# Mutations in an antibody Fv modelled against a LuxR-type HTH protein

The target is an HTH luxR-type domain-containing protein from Actinomycetes.

Target sequence: MAEPPAPGVAALTAQEEQIAQLAASGLTNKEIAHRLFLSHRTVGAHLYRVFPKLGVTSRAGLRDALGSGGSGGRAMPSRTPRPPP

Starting Fv, numbered sequentially along each chain: VH: QVQLVQSGGGVVQPRRSLRLSCAASGFTLSSYTMHWVRQAPGKGLEWVAVIIVYRGRKYYADSVKGRFTVSRDNSKNTLYLQMNSLRAEDTSVYYCARQGYAPMPGGTVSLYLDTWGQGTLVTVSS VL: QPVLTQPPSASGSPGQRVTISCSGSSSDFAKIYVNWYQQLPGTAPKLLIYSNNKRPSGVPDRFSGSKSGTSASLAISGLQSEDEAVYYCAAPNPRRYHVTVFGGGTKLTVL

Folding the sequences together gives this model.
């Protein structure tokens, strides 16, 4: 088994974040590629690197992973819960 | 050599605390999603916690939520599990594990635990 | 709650072929890749099969995996005494992908 290459950063890059947010909002890879002046394949390649960083297996999990913190976790920036909106 | 070396276990009384350490070598810890998995004596594997790459978000099994905290120290390349309010049922060998991935058809990835630490026994006993 | 179910035990004689089943409780498992871990007595689990049917470097080709629908299978051909271990199937939780679901484990005895 070849170990997948490390992504090179601890967090999403700015472009990865942008692509992930657009995909989570419902845009297809083609629509994202058009908006960002990238190829369809380049968008797909970025999403493959995004998924393991977010702990998801596909686009289906992106909205939850990018939004509010996941189930079972504590809020990291504060020891007190924030009120719901 | 990708390796995870664990320490910090022992015998503790109920309601006390313990911190487990998992030192990584051969890779940058903060670039990988990291898991804690435990195994009670004579029992199967039970997932405990994860810290993912994205914003260091953390998720816990219901059985430990509110009592255990996963964290990492990137300067020491070390993962931690802080275990508070320990109970007899927390007695287990605790493993840290690194998540690997493989791209798959249909725009999906496969996720798996490609490297495991040697395990650390925690015994909660009066 | 998503569950992976394995038989608690299996056995075979040296040289024989043994299969270990792993059944997902939900149709959601049909689109999730299954992995297998081997735990030799007194040791940590080790990745044996990933992505349903792929072998890491160093795992002999007598170990193979397959998946059909929500059911996965580990096959061990040419059974050897050193294969005596507990085998776990595992997959991401199909509803909480950051969470790993483990099967209950199958203790393989080599007769």
């Amino acid at each position: 088994m070849a170990e997948p290459p490390a992504p090179g950063v601890a967090a999403l890059t700015a472009q990865e974040e942008q692509i992930a947010q657009l995909a989570a909002s419902g845009l297809t890879n083609k629509e994202i590629a058009h908006r960002l002046f990238l190829s369809h394949r380049t968008v797909g390649a970025h999403l493959y690197r995004v998924f393991p960083k977010l702990g998801v297996t596909s686009r289906a999990g992106l909205r939850d992973a990018l939004g509010s913190g996941g189930s079972g976790g504590r809020a990291m920036p504060s020891r007190t819960p924030r009120p719901p909106p | 050599q990708v390796q995870l070396v664990q320490s910090g276990g022992g015998v503790v009384q109920p309601r006390r605390s313990l911190r487990l350490s998992c030192a990584a070598s051969g890779f940058t810890l903060s670039s990988y999603t990291m898991h804690w998995v435990r195994q009670a004596p004579g029992k199967g594997l039970e997932w405990v916690a994860v810290i993912i790459v994205y914003r260091g978000r953390k998720y816990y099994a219901d059985s430990v939520k509110g009592r255990f905290t996963v964290s990492r120290d990137n300067s020491k390349n070390t993962l931690y599990l802080q275990m508070n309010s320990l109970r007899a049922e927390d007695t287990s060998v605790y493993y840290c594990a690194r998540q690997g991935y493989a791209p798959m058809p249909g725009g999906t990835v496969s996720l798996y635990l490609d490297t495991w630490g040697q395990g650390t026994l925690v015994t909660v006993s009066s | 709650q998503p569950v992976l179910t394995q038989p608690p035990s299996a056995s075979g004689s040296p040289g024989q072929r043994v299969t270990i089943s792993c059944s997902g409780s939900s149709s959601d498992f049909a689109k999730i890749y299954v992995n297998w871990y081997q735990q030799l007595p007194g040791t940590a689990p080790k990745l044996l099969i990933y992505s349903n049917n792929k072998r890491p470097s160093g795992v002999p080709d007598r170990f193979s995996g397959s998946k059909s629908g929500t059911s996965a299978s580990l096959a061990i051909s040419g059974l050897q005494s050193e294969d005596e271990a507990v085998y776990y199937c595992a997959a991401p939780n199909p509803r909480r992908y950051h969470v790993t679901v483990f099967g209950g484990g199958t203790k393989l005895t080599v007769l």

All structures and binding outcomes below are computed rather than measured experimentally.

## 1. VH P103G/VL Y50V

VH P103, in CDR-H3, packs against target Y48, while framework residue VL Y50 has no stable target contact. Versus the parent sequence (the best design so far), the variant is predicted to be the weaker binder and is discarded. The pose shifts, and VH G103 makes a backbone hydrogen bond to target Y48 while VH M104 loses its own. Removing proline may loosen the loop, although VL Y50V could also contribute.

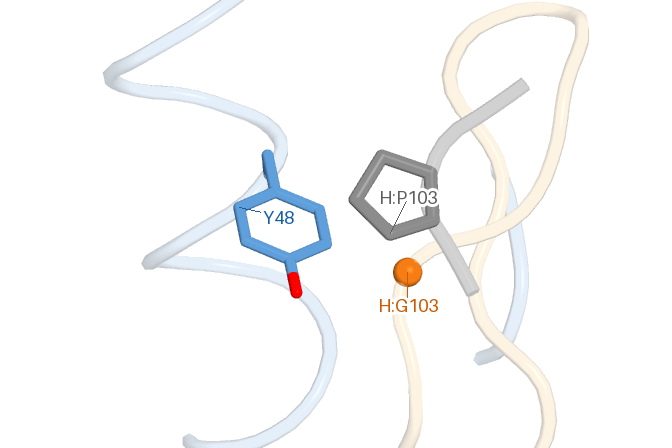
VH P103G beside target Y48, with the old side chain gray, the new one orange and target residues blue. Here and below, any dashes link polar atoms that lie close in one sampled model; the text follows the consensus of the predictions, so the two can differ.

## 2. VH Y32E/Y54M

VH Y32, in CDR-H1, grazes target E3. VH Y54, in CDR-H2, packs against target L12, L54 and L66 and pairs backbones with target K53. The mutations are expected to weaken binding greatly and are dropped. No reliable pose emerges. Methionine may cover the leucine patch less well than a ring, and glutamate may repel target E3.

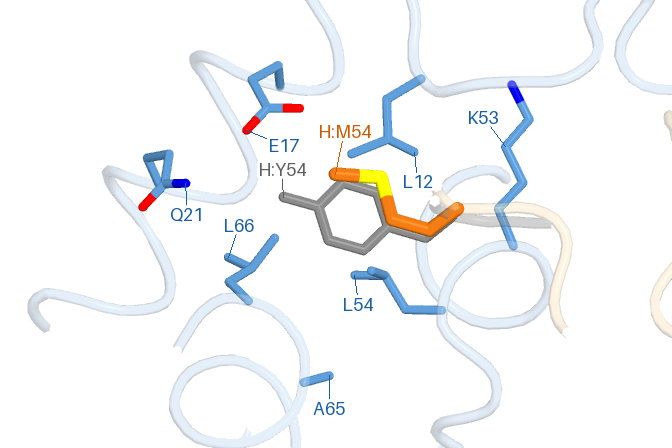
VH Y54M, laid onto the parent pose, near target L12, K53, L54 and L66.

## 3. VH S30I/Y101V/VL Y97S

VH S30 has no lasting contact, VH Y101 in CDR-H3 rests on target P52, and VL Y97 in CDR-L3 rests on target V56. The sequence containing these mutations is predicted to bind more loosely and is not kept. Its placement is uncertain. Shrinking both aromatic side chains plausibly removes packing surface, but the individual effects are unresolved.

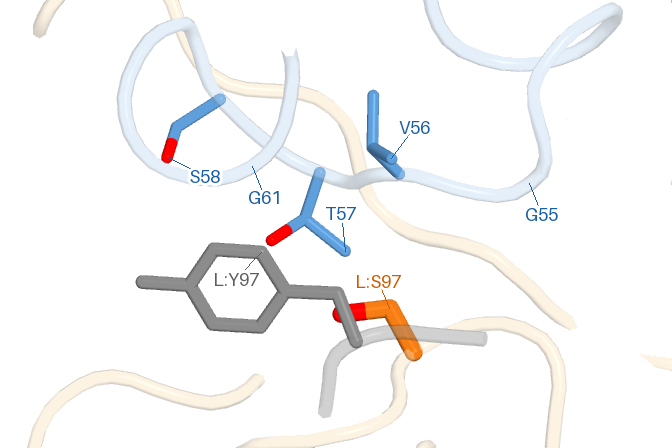
VL Y97S near target G55, V56 and T57.

## 4. VH R98L

VH R98, at the base of CDR-H3, has no consistent target contact. Variant R98L is modelled as a compromised binder and is set aside. The leucine makes no stable contact either, although the pose moves and VL Y97 gains packing against target A65. These contacts do not explain the loss; the arginine may help support the loop.

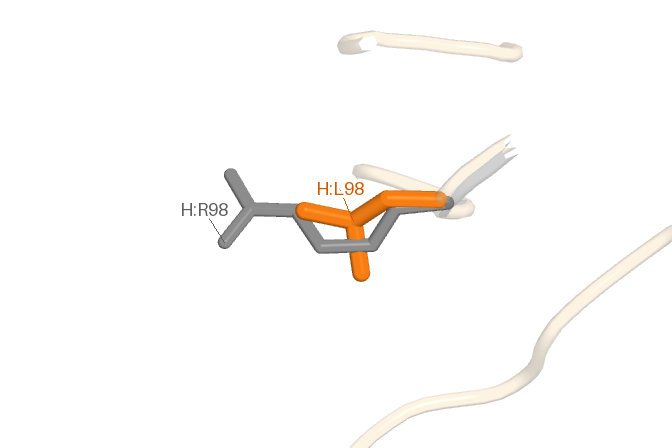
VH R98L, with the old binder laid onto the new pose and no target residue close enough to draw.

## 5. VH Y54N/R57L/D114A

In CDR-H2, VH Y54 covers the target leucine patch and VH R57 hydrogen-bonds to the backbone of target A65. VH D114, in CDR-H3, has no steady partner. With these mutations introduced, predicted affinity falls sharply, and the parent sequence stays. The complex cannot be placed reliably. Asparagine offers little hydrophobic surface and a leucine side chain cannot donate a hydrogen bond, so CDR-H2 may lose both holds.

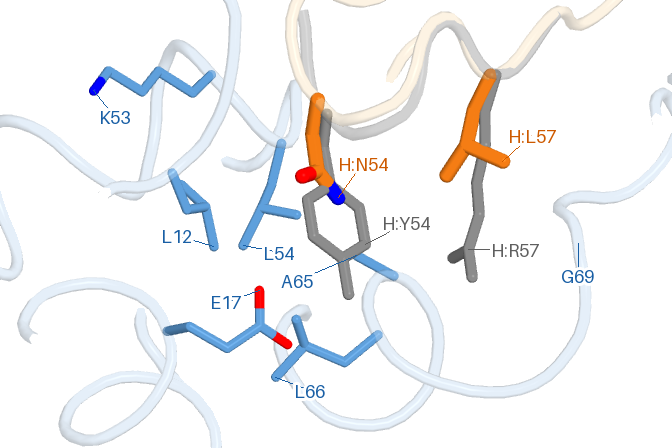
VH Y54N/R57L, laid onto the parent pose, near target L12, L54, A65 and L66.

## 6. VL S57N

VL S57, in CDR-L2, makes no persistent target contact. The variant and the parent sequence are predicted to bind about equally, and the parent is retained. The pose shifts, but asparagine also finds no stable partner, consistent with a mild polar exchange outside the interface.

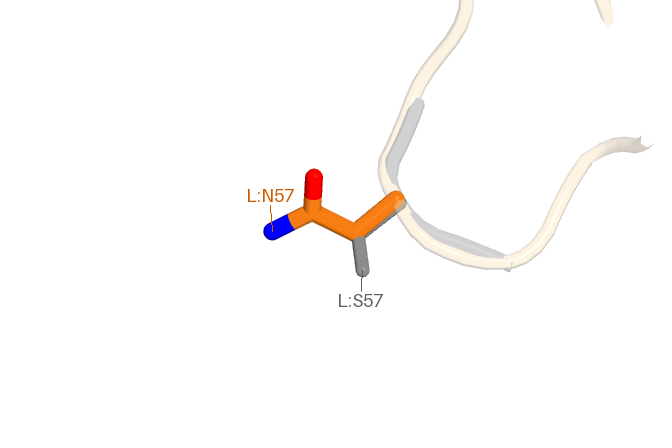
VL S57N, with the old binder laid onto the new pose and no target residue within drawing range.

## 7. VH Y112F/VL Y50W/Y97R

VH Y112, in CDR-H3, and VL Y50 lack stable contacts, whereas VL Y97 packs against target V56. Versus the parent sequence, this variant is probably the weaker binder in the prediction and is dropped. No dependable pose is obtained. Flexible, charged arginine may suit the valine poorly, but the other mutations could equally be responsible.

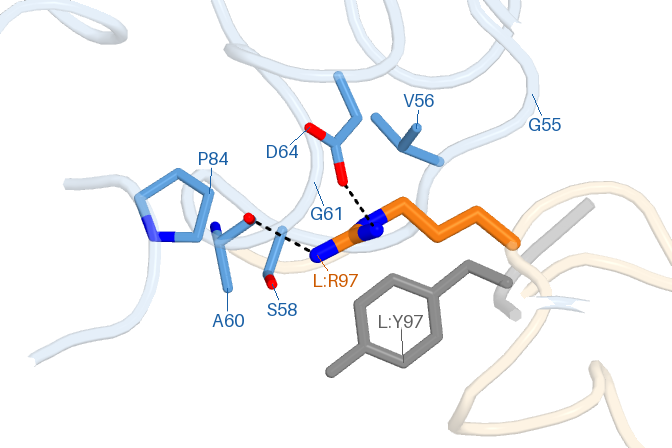
VL Y97R near target V56, G61 and D64.

## 8. VH Y101L

VH Y101 packs against target P52. Y101L is expected to weaken binding greatly and is rejected. The pose becomes uncertain with this mutation alone. Aromatic faces stack well on proline rings, so the position probably needs a flat ring rather than hydrophobicity alone, which also fits variant 3.

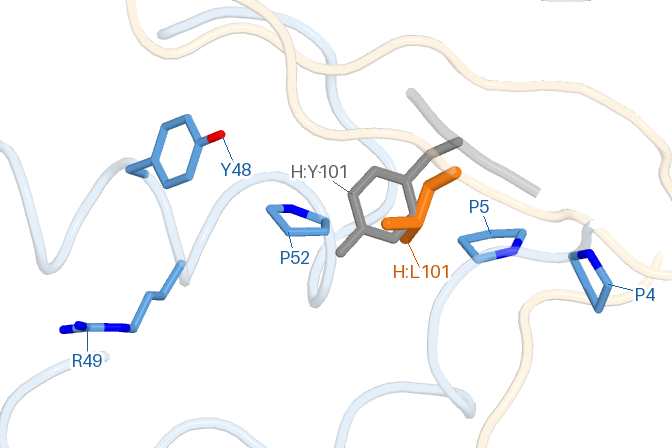
VH Y101L near target Y48, R49 and P52.

## 9. VH G107I

VH G107, in CDR-H3, only brushes target Y48, F51, T57 and S58. The sequence containing G107I is predicted to bind more tightly and becomes the parent sequence. Isoleucine packs against target G44, L47, Y48 and F51, the pose shifts, and VH L111 gains contact with target G55. The branched side chain probably buries a hydrophobic helical surface that glycine leaves uncovered.

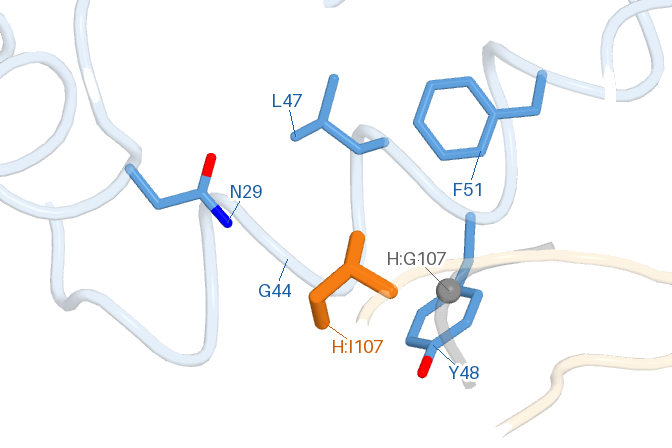
VH G107I beside target G44, L47, Y48 and F51.

## 10. VH V53G/Y101R

VH V53, in CDR-H2, packs against target K53, and VH Y101 still rests on target P52. The variant is modelled as a severely compromised binder and is discarded. It has no well-defined pose. Loss of the aromatic ring fits variants 3 and 8, although removing the valine side chain may add to the effect.

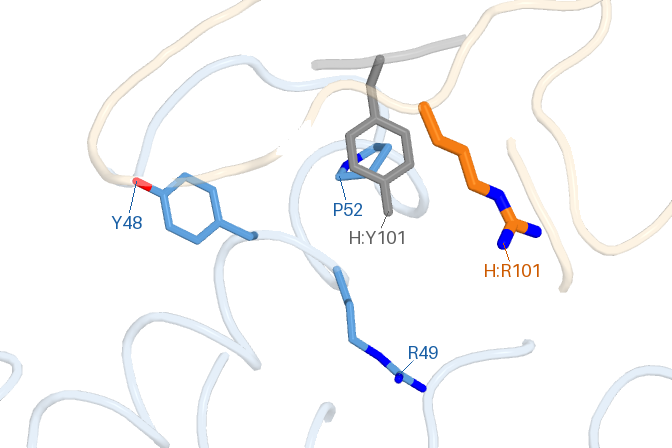
VH Y101R, laid onto the parent pose, near target Y48, R49 and P52.

## 11. VH Y59D/VL Y97H

VH Y59, in CDR-H2, has no stable contact. VL Y97 now packs against target V56, D64 and A65 and hydrogen-bonds to the A65 backbone. With these mutations introduced, predicted affinity rises, and both are carried forward.

VL H97 packs against target V56, T57 and G61 and hydrogen-bonds to the backbone and side chain of T57. VH D59 has no steady partner, and VL H98 loses its hydrogen bond to target L54 and its packing on G55. Unlike the serine and arginine tried earlier, histidine keeps an aromatic ring while offering hydrogen bonds. It is the likelier source of the gain, though it is not tested alone.

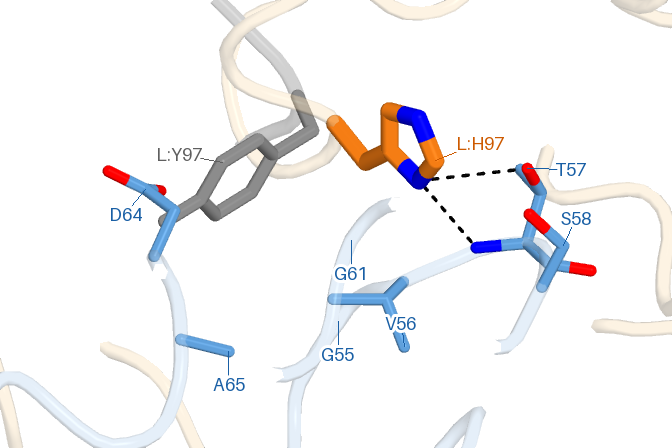
VL Y97H beside target V56, T57 and G61.

## 12. VH P103Q/VL H98Q

VH P103 packs against target Y48, and VL H98, in CDR-L3, pairs backbones with target G55. Of variant and parent, the variant is predicted to bind more tightly, and it becomes the parent sequence. VH Q103 keeps the packing on target Y48, so proline is not essential there. VL Q98 hydrogen-bonds to the backbone of target L54 and packs against G55 and A65. Its flexible amide may suit this exposed backbone, but either mutation could account for the gain.

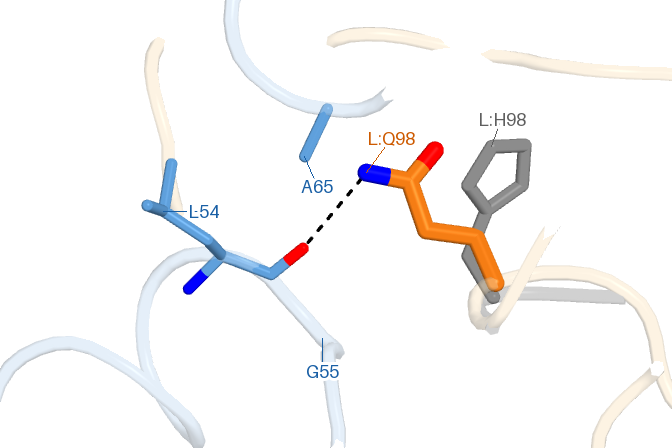
VL H98Q, with the old binder laid onto the new pose, near target L54, G55 and A65.

## 13. VH Q103D/L111F

VH Q103 contacts target Y48, and VH L111, in CDR-H3, lies along target G55, V56 and T57. Versus the parent sequence, the variant is predicted to be the weaker binder and is not kept.

Both positions retain their contacts, VH F111 adds target P52, and VL Y50 reaches target P4. However, VL H97 loses target G61, and VL Q98 trades its L54 hydrogen bond and G55 packing for a backbone bond with G55. The larger ring may displace CDR-L3, or aspartate may be costly to bury against target Y48.

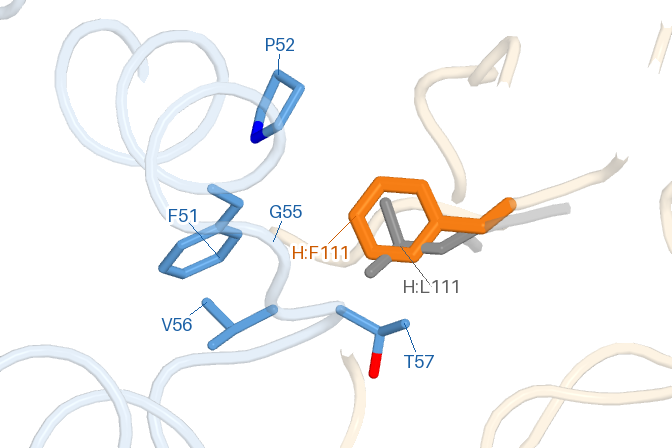
VH L111F beside target P52, G55, V56 and T57.

## 14. VH D59Y/Y101F/D114N

VH D59 and D114 have no stable contacts, while VH Y101 packs against target V9 and P52. The mutations are expected to improve binding, and all are carried forward.

The restored VH Y59 only grazes target A65. VH F101 keeps the earlier packing, adds target P7 and pairs backbones with P5, while VH N114 hydrogen-bonds to target E3. VH Y112 and VL L47 now pack against target P4, and VH Y112 also bonds to the P5 backbone. Keeping a ring at VH 101 and removing a negative charge near target E3 may together help engage the proline-rich N-terminal segment.

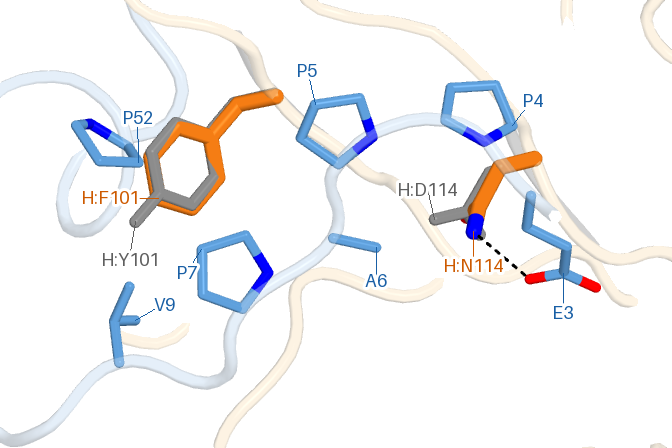
VH Y101F/D114N beside target E3, P5, P7, V9 and P52.

## 15. VH I107S/VL R96K

VH I107 packs against target G44, L47, Y48 and F51 and makes a backbone hydrogen bond to Y48. VL R96, in CDR-L3, forms a salt bridge with target D64. The sequence containing these mutations is predicted to bind more loosely and is dropped. The hydrogen bond and salt bridge survive, but serine loses the packing. That loss is the probable cause, in agreement with variant 9.

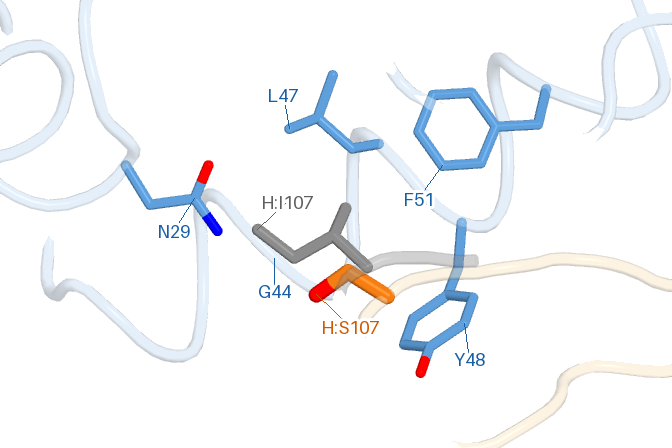
VH I107S beside target G44, L47, Y48 and F51.

## Best design and interface requirements

Variant 14 is the best design, carrying VH Y101F/P103Q/G107I/D114N and VL Y97H/H98Q. It has a confidently modelled interface and is predicted to bind far better than the starting Fv.

Final sequence: VH: QVQLVQSGGGVVQPRRSLRLSCAASGFTLSSYTMHWVRQAPGKGLEWVAVIIVYRGRKYYADSVKGRFTVSRDNSKNTLYLQMNSLRAEDTSVYYCARQGFAQMPGITVSLYLNTWGQGTLVTVSS VL: QPVLTQPPSASGSPGQRVTISCSGSSSDFAKIYVNWYQQLPGTAPKLLIYSNNKRPSGVPDRFSGSKSGTSASLAISGLQSEDEAVYYCAAPNPRRHQVTVFGGGTKLTVL

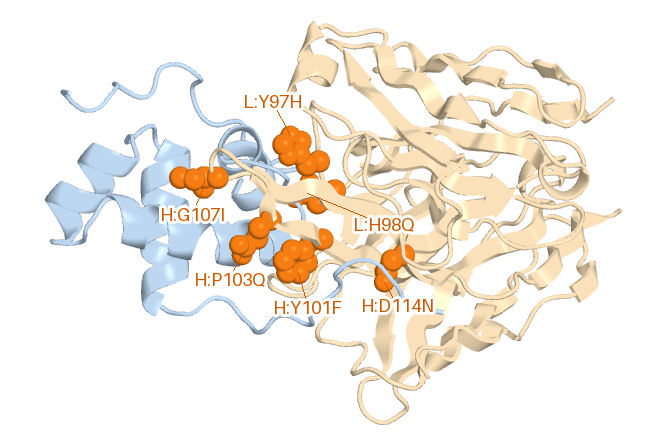
The final complex, with the target pale blue, the binder pale orange and side chains that differ from the start as orange spheres.

The predictions favor a branched hydrophobic residue at VH 107, against target L47, Y48 and F51, and an aromatic ring at VH 101, against target P52. Single mutations support both preferences.

Evidence elsewhere comes mostly from combined mutations and modelled contacts. It favors tyrosine at VH 54 on the leucine patch, leucine at VH 111, and histidine and glutamine at VL 97 and 98 along target L54 to T57. Neutral amides suit VH 103 and 114. Positive charges at VH 98 and VL 96 pair with target E3 and D64, while VH R57 bonds to the A65 backbone and VH Y32 and Y112 line the target's N-terminal segment.

The predictions argue against non-aromatic residues at VH 54, VH 101 and VL 97, small residues at VH 107, and leucine at VH 98. They also disfavor aspartate at VH 103 combined with phenylalanine at VH 111.